The site on the ACB domain of zebrafish (Danio rerio) acyl-CoA-binding domain-containing protein 5-B poses a problem of mixed chemistry. A binder must cover nonpolar side chains on helices and loops while accommodating the charged and polar groups among them. The starting design was a helical minibinder of 64 residues.

Target sequence: AQKRFEAAVKVIRSLPEDGSYDLSDDMLVLFYSYYKQATEGPCNTLKPNSWDPIGKAKWEAWKDLGNMSKDQAMTEYVQEIQLIIETLPV

Starting binder: PFSAAVKQEILEIALEIGALAPESEIPRFLLRLLRAIRRARSDREMRRAIRRIRRDMRRARAAN

This is the structural model for those sequences.
Amino acid sequence: AQKRFEAAVKVIRSLPEDGSYDLSDDMLVLFYSYYKQATEGPCNTLKPNSWDPIGKAKWEAWKDLGNMSKDQAMTEYVQEIQLIIETLPV
Amino acid sequence: PFSAAVKQEILEIALEIGALAPESEIPRFLLRLLRAIRRARSDREMRRAIRRIRRDMRRARAAN
């Protein structure tokens, strides 16, 4: 799980920045939540400032994962690459 | 337009790209994969593109 997760993170970080393959905000939030759960475990920080709606959405998505294990979060992150495959080529 | 099996193959080649060394090779091959996903009109075309990308990754590794 760890090696596949590390490769998936590098794929996400390597997406072209020219706008033709940009992730939607919803996708960014989802990848963020699994990344945080995989690397830091269950959410352990306070709710962020409400005027930052993306930061709030990211925190809420991480908080909502609850007690998901680090290994499960790594697997989910990898599986979410499938969502990119299904949505970006359009 | 791809079957579940081909979508899984696409995931696997994407992870192979993400594991490339040096990491500077990742954007080049990732862009090729993304363009192939946009252009391929069938499972057969997508599988052919994946084979070409893998072959070229092997050649790039051998040249180092």

All structures and outcomes were computed from models of the complex, and none was measured. Each step edited the binder and was compared with the reference, the best design up to that point.

## Step 1: positions 7, 34 and 38

For lysine 7 to isoleucine, leucine 34 to tyrosine and arginine 38 to tyrosine, the model predicted greatly impaired binding. In the reference, Lys7 formed a salt bridge with target Glu86, while Leu34 and Arg38 held the target loop around Tyr21. The variant could not be placed reliably, leaving the cause unresolved.

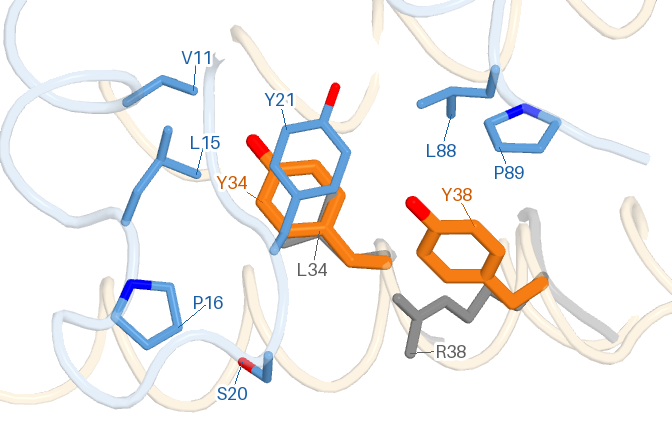
Arginine 38 and leucine 34 to tyrosine (old side chains gray, new orange), with target Pro16, Ser20 and Tyr21 in blue. Here and below, any dashes link polar atoms that lie close in one sampled model; the text counts only contacts that most of the models share.

## Step 2: the first helix

Lysine 7 to serine, alanine 14 to leucine, leucine 15 to tyrosine and glycine 18 to valine drew a computed verdict of heavy loss. Ala14, Leu15 and Gly18 had faced the target helix bearing Ala7 and Val11. Larger side chains may have crowded it, but no dependable structure emerged.

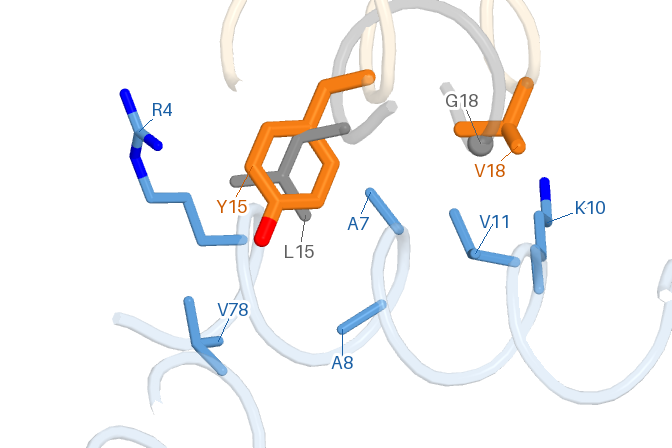
Leucine 15 to tyrosine and glycine 18 to valine, with target Ala7, Ala8 and Val11.

## Step 3: positions 1, 11 and 27

With proline 1 to serine, leucine 11 to phenylalanine and proline 27 to lysine, the variant was predicted to bind more tightly, and became the reference. Phe11 kept leucine's contacts with target Val78, Ile81 and Gln82 and also reached Ile85, suggesting that the ring filled this largely nonpolar patch better. Lys27 also settled against target Ser14, and binder Gln8 hydrogen-bonded to target Gln82, so no edit could take sole credit.

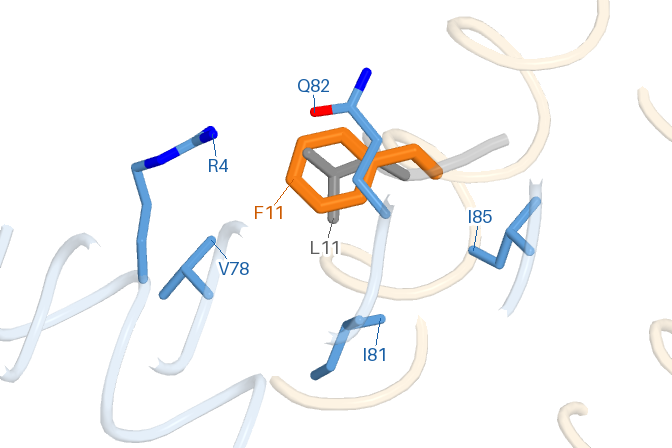
Leucine 11 to phenylalanine, with target Val78, Ile81, Gln82 and Ile85.

## Step 4: positions 14, 15 and 30

Alanine 14 to methionine, leucine 15 to valine and leucine 30 to isoleucine lowered predicted affinity. Met14 engaged target Val11 and Ile81, but Val15 lost target Ala8, and Ile30 lost target Ser14 and Leu15. Side chains branched near the backbone may have lacked leucine's reach.

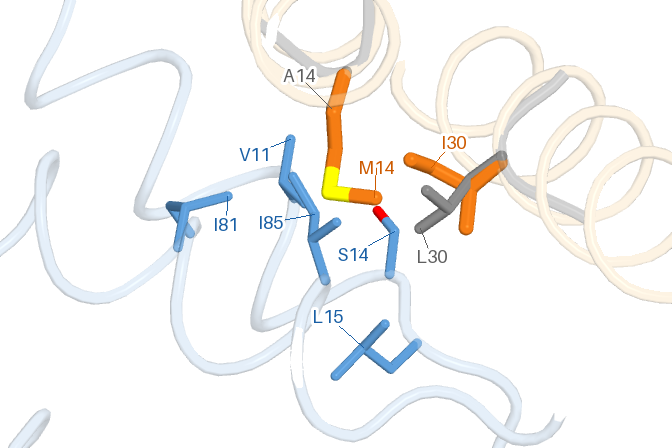
Leucine 30 to isoleucine and alanine 14 to methionine, with target Val11, Leu15 and Ile81.

## Step 5: the second helix

After leucine 31 to valine, leucine 34 to tryptophan and arginine 38 to isoleucine, the modelled complex stayed about as strong, and the reference stood. Ile38 gave up arginine's hydrogen bonds to target Ser20 and Tyr21. Trp34 lay against both residues, perhaps compensating.

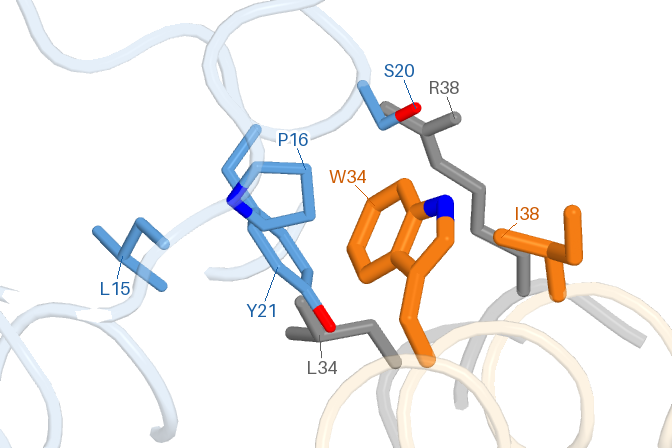
Leucine 34 to tryptophan and arginine 38 to isoleucine, with target Ser20 and Tyr21.

## Step 6: positions 26, 27 and 64

The model returned essentially unaltered binding for isoleucine 26 to valine, lysine 27 to proline and asparagine 64 to glutamine, which were not kept. The shorter Val26 only grazed target Lys10, Pro27 preserved the contact with target Ser14, and position 64 stayed off the interface.

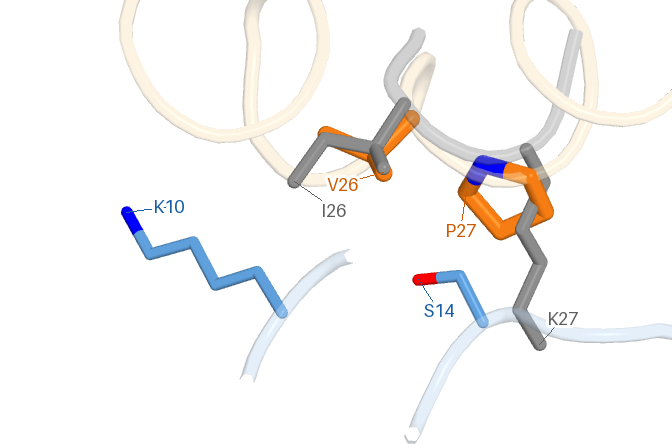
Isoleucine 26 to valine and lysine 27 to proline, with target Lys10 and Ser14.

## Step 7: prolines

Serine 1, alanine 4 and lysine 27 were each edited to proline, for a predicted loss. Pro1 reached target Val90, and Pro27 still met target Ser14. Pro4 made no lasting contact but, lacking an amide hydrogen, may have disturbed the first helix, where binder Lys7 no longer rested against target Glu86.

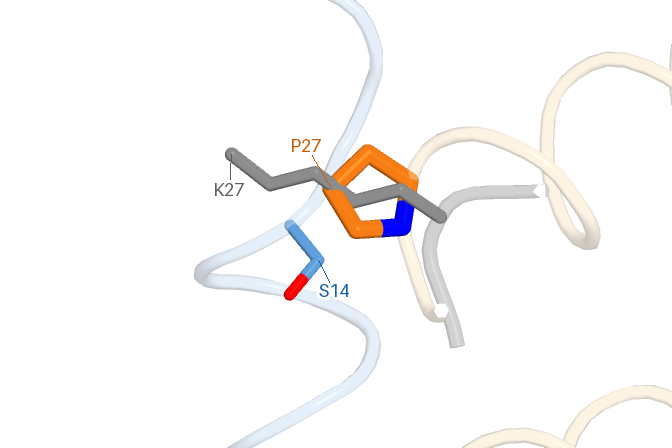
Lysine 27 to proline, with target Ser14.

## Step 8: positions 10, 19 and 38

The variant carrying isoleucine 10 to tyrosine, alanine 19 to isoleucine and arginine 38 to valine was expected to bind far less tightly. The edits added bulk near target Ile85 and Ala7 and removed a hydrogen-bond donor to target Ser20 and Tyr21. The resulting placement was too uncertain to interpret.

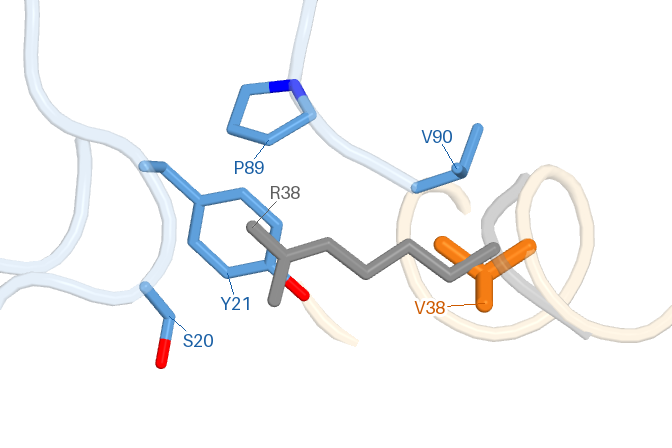
Arginine 38 to valine, with target Ser20 and Tyr21.

## Step 9: positions 10, 34 and 38

Isoleucine 10 to tyrosine, leucine 34 to phenylalanine and arginine 38 to histidine reduced computed affinity. Tyr10 retained target Ile85 and Phe34 added target Leu15 and Leu88, but His38 abandoned the loop hydrogen bonds. Binder Phe11 also lost target Ile85, so the new rings may have displaced existing contacts.

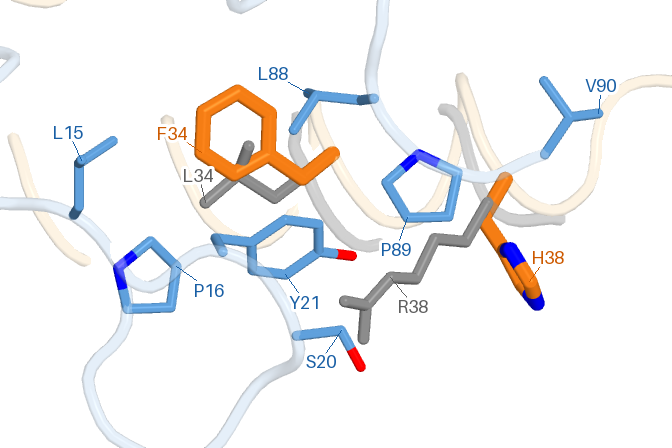
Leucine 34 to phenylalanine and arginine 38 to histidine, with target Leu15, Tyr21 and Leu88.

## Step 10: positions 14, 24 and 38

Owing to alanine 14 to leucine, serine 24 to alanine and arginine 38 to lysine, the modelled complex strengthened slightly, giving a new reference. Leu14 pressed against target Ile85, which alanine had only brushed. This nonpolar contact plausibly outweighed the looser hold of Lys38 on target Tyr21. Ala24 had no steady partner.

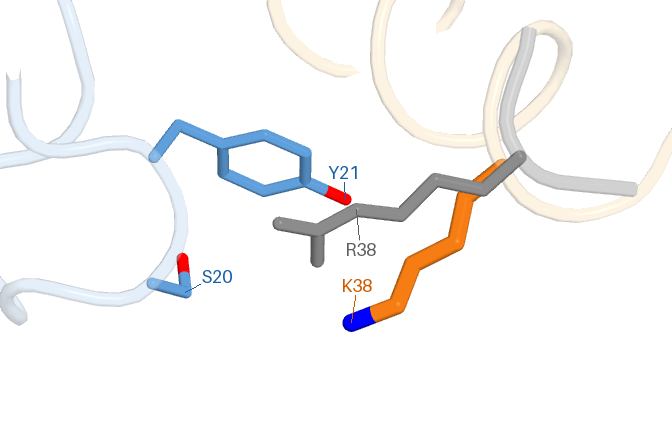
Arginine 38 to lysine, with target Ser20 and Tyr21.

## Step 11: positions 5, 57 and 64

For alanine 5 to serine, methionine 57 to valine and asparagine 64 to glutamine, predicted binding was about the same, and the reference was retained. None of these positions consistently touched the target before or after.

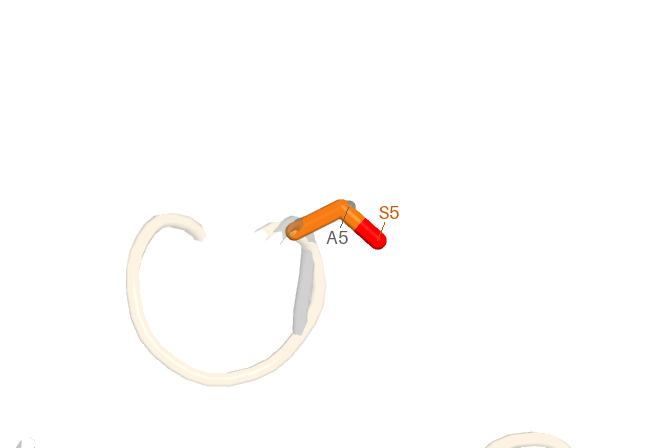
Alanine 5 to serine, with no target residue close enough to draw.

## Step 12: positions 2, 11 and 34

The computed verdict on phenylalanine 2 to leucine, phenylalanine 11 to tyrosine and leucine 34 to tryptophan was a large loss. Tyr11 lost target Arg4, Ile81 and Ile85, possibly because its hydroxyl suited the nonpolar patch poorly. Trp34 also left target Tyr21, while position 2 still only skimmed target Val90.

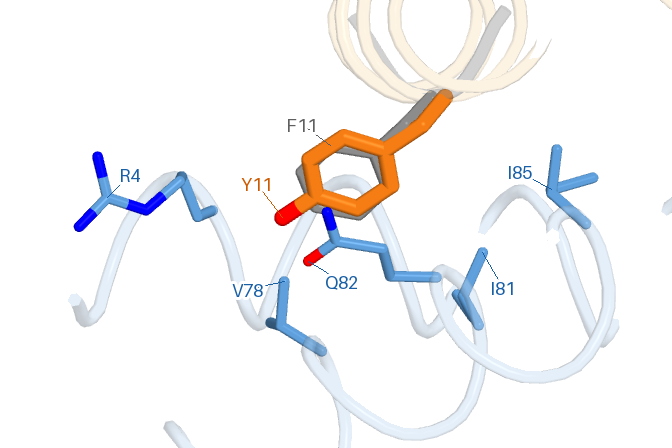
Phenylalanine 11 to tyrosine, with target Val78, Ile81 and Ile85.

## Step 13: positions 11, 18 and 34

With phenylalanine 11 to histidine, glycine 18 to glutamine and leucine 34 to phenylalanine, the binder was predicted to hold far less tightly. No trustworthy arrangement was found, so polarity facing target Ile81 and crowding near target Val11 remained conjectures.

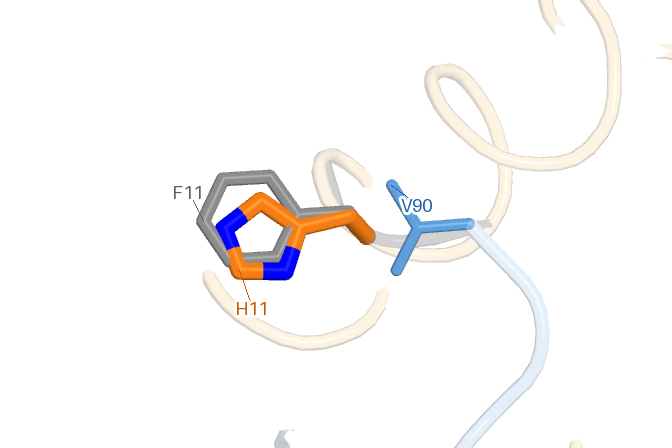
Phenylalanine 11 to histidine, with the old binder laid onto the new pose and target Val90 drawn.

## Step 14: positions 1, 2 and 37

Serine 1 to phenylalanine, phenylalanine 2 to leucine and isoleucine 37 to leucine sharply lowered predicted affinity. The first two positions lost only glancing contact with target Val90, and Leu37 still met target Leu88. The contacts did not explain so large a drop.

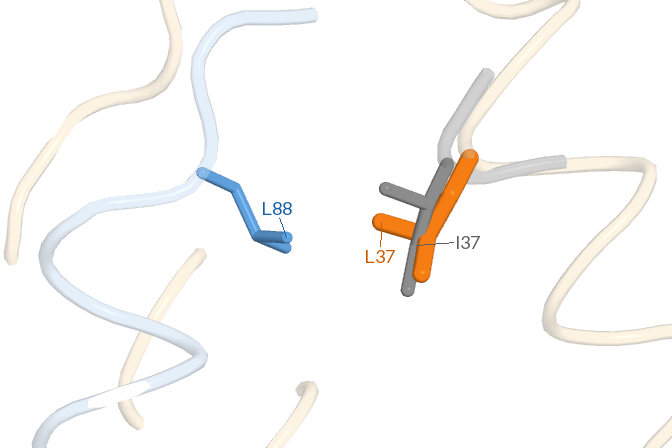
Isoleucine 37 to leucine, with target Leu88.

## Step 15: positions 13, 20, 39 and 64

Through isoleucine 13 to threonine, leucine 20 to glutamate, arginine 39 to glutamate and asparagine 64 to glutamine, the modelled complex strengthened slightly, and all four edits were carried forward. None steadily contacted the target, so the effect was presumably indirect. Elsewhere, binder Glu23 regained a salt bridge with target Lys10, and binder Leu31 met target Pro16.

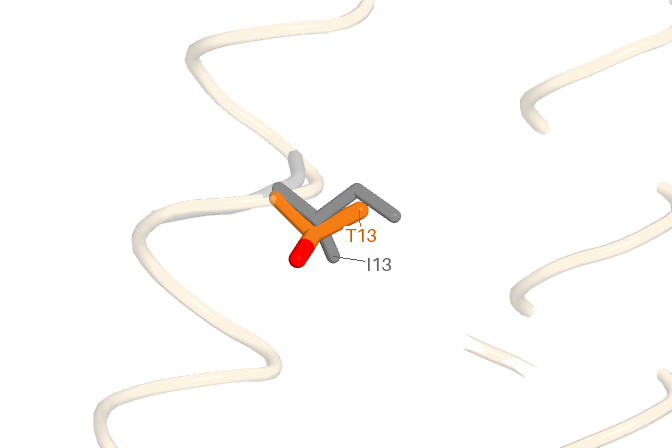
Isoleucine 13 to threonine, with no target residue near enough to show.

## Step 16: positions 14, 26 and 34

The model indicated impaired binding for leucine 14 to methionine, isoleucine 26 to arginine and leucine 34 to phenylalanine. Met14 kept target Val11 and Ile85. However, Arg26 brought a positive charge beside target Lys10, and Phe34 lost both packing and a backbone hydrogen bond with target Tyr21. Either change could have contributed.

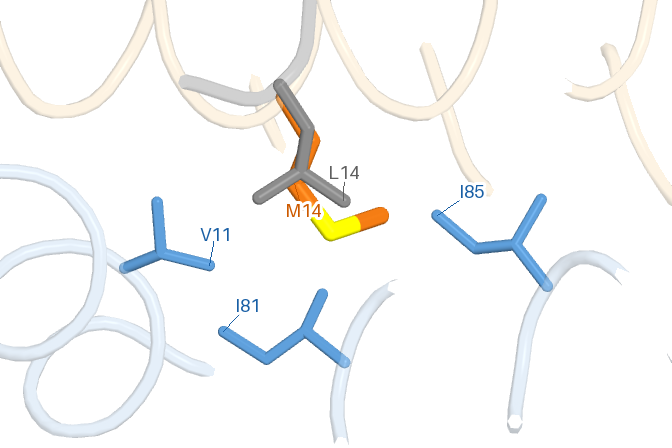
Leucine 14 to methionine, with target Val11, Ile81 and Ile85.

## Step 17: positions 11, 30 and 38

Phenylalanine 11 to leucine, leucine 30 to histidine and lysine 38 to phenylalanine registered a large predicted loss, with no reliable binding geometry. Leu11 had been tolerated in the starting design, so suspicion fell more on polar His30, replacing a leucine that covered target Val11 and Leu15, or on Phe38, whose ring could not hydrogen-bond to target Ser20.

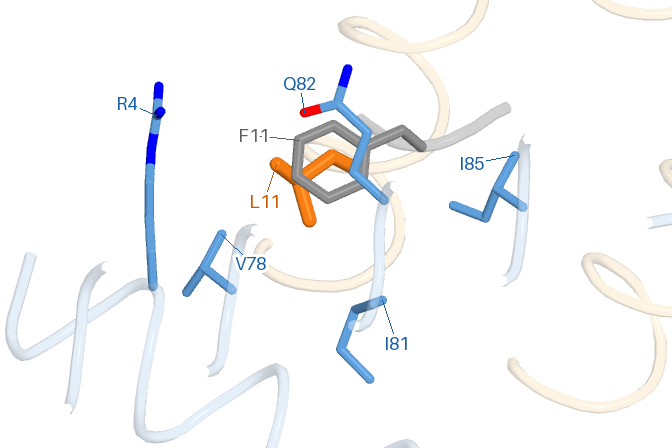
Phenylalanine 11 to leucine, with target Val78, Ile81 and Ile85.

## Step 18: positions 7, 10, 11 and 12

The variant with lysine 7 to tyrosine, isoleucine 10 to leucine, phenylalanine 11 to histidine and glutamate 12 to aspartate was predicted to bind less tightly. Tyr7 left target Glu86 for Ile85, which Leu10 still touched. His11 hydrogen-bonded to the backbone of target Val78 but lost Ile85, and Asp12, perhaps too short, dropped the salt bridge with target Arg4.

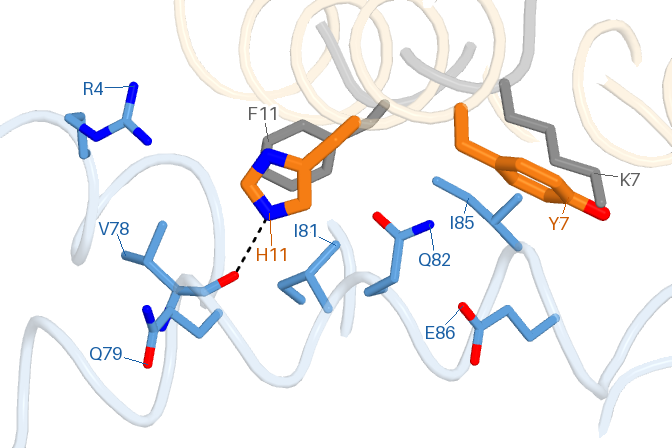
Phenylalanine 11 to histidine and lysine 7 to tyrosine, with target Val78, Ile85 and Glu86.

## What the predictions favored

The best design came from step 15 and combined the edits of steps 3, 10 and 15. Its interface was modelled with confidence, and its predicted binding was far better than that of the starting design.

Final binder: SFSAAVKQEIFETLLEIGAEAPEAEIKRFLLRLLRAIKEARSDREMRRAIRRIRRDMRRARAAQ

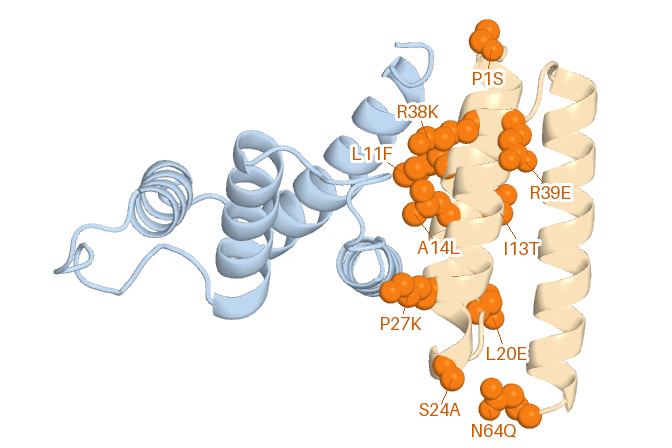
The final complex, with the target pale blue, the binder pale orange and side chains differing from the start as orange spheres.

Because edits always came in groups, preferences at single positions remained inferences. The predictions favored a nonpolar centre, with binder Phe11 on target Val78, Ile81 and Ile85, supported by aliphatic Ile10, Leu14 and Leu15 on the binder's first helix. On its second helix, they favored Leu30 against target Val11 and Leu15, Leu34 against target Tyr21, and Ile37 against target Leu88. Around this centre, the long polar side chains of binder Lys7, Gln8, Glu12, Glu23 and Lys38 met target Glu86, Gln82, Arg4, Lys10 and Ser20, respectively.

The predictions disfavored combinations that placed a polar ring at binder position 11, replaced leucine at 15 or 30, enlarged Gly18, or put arginine at 26 beside target Lys10. Designs with an aromatic residue at binder position 34 at best matched the reference, leaving leucine the favored side chain there.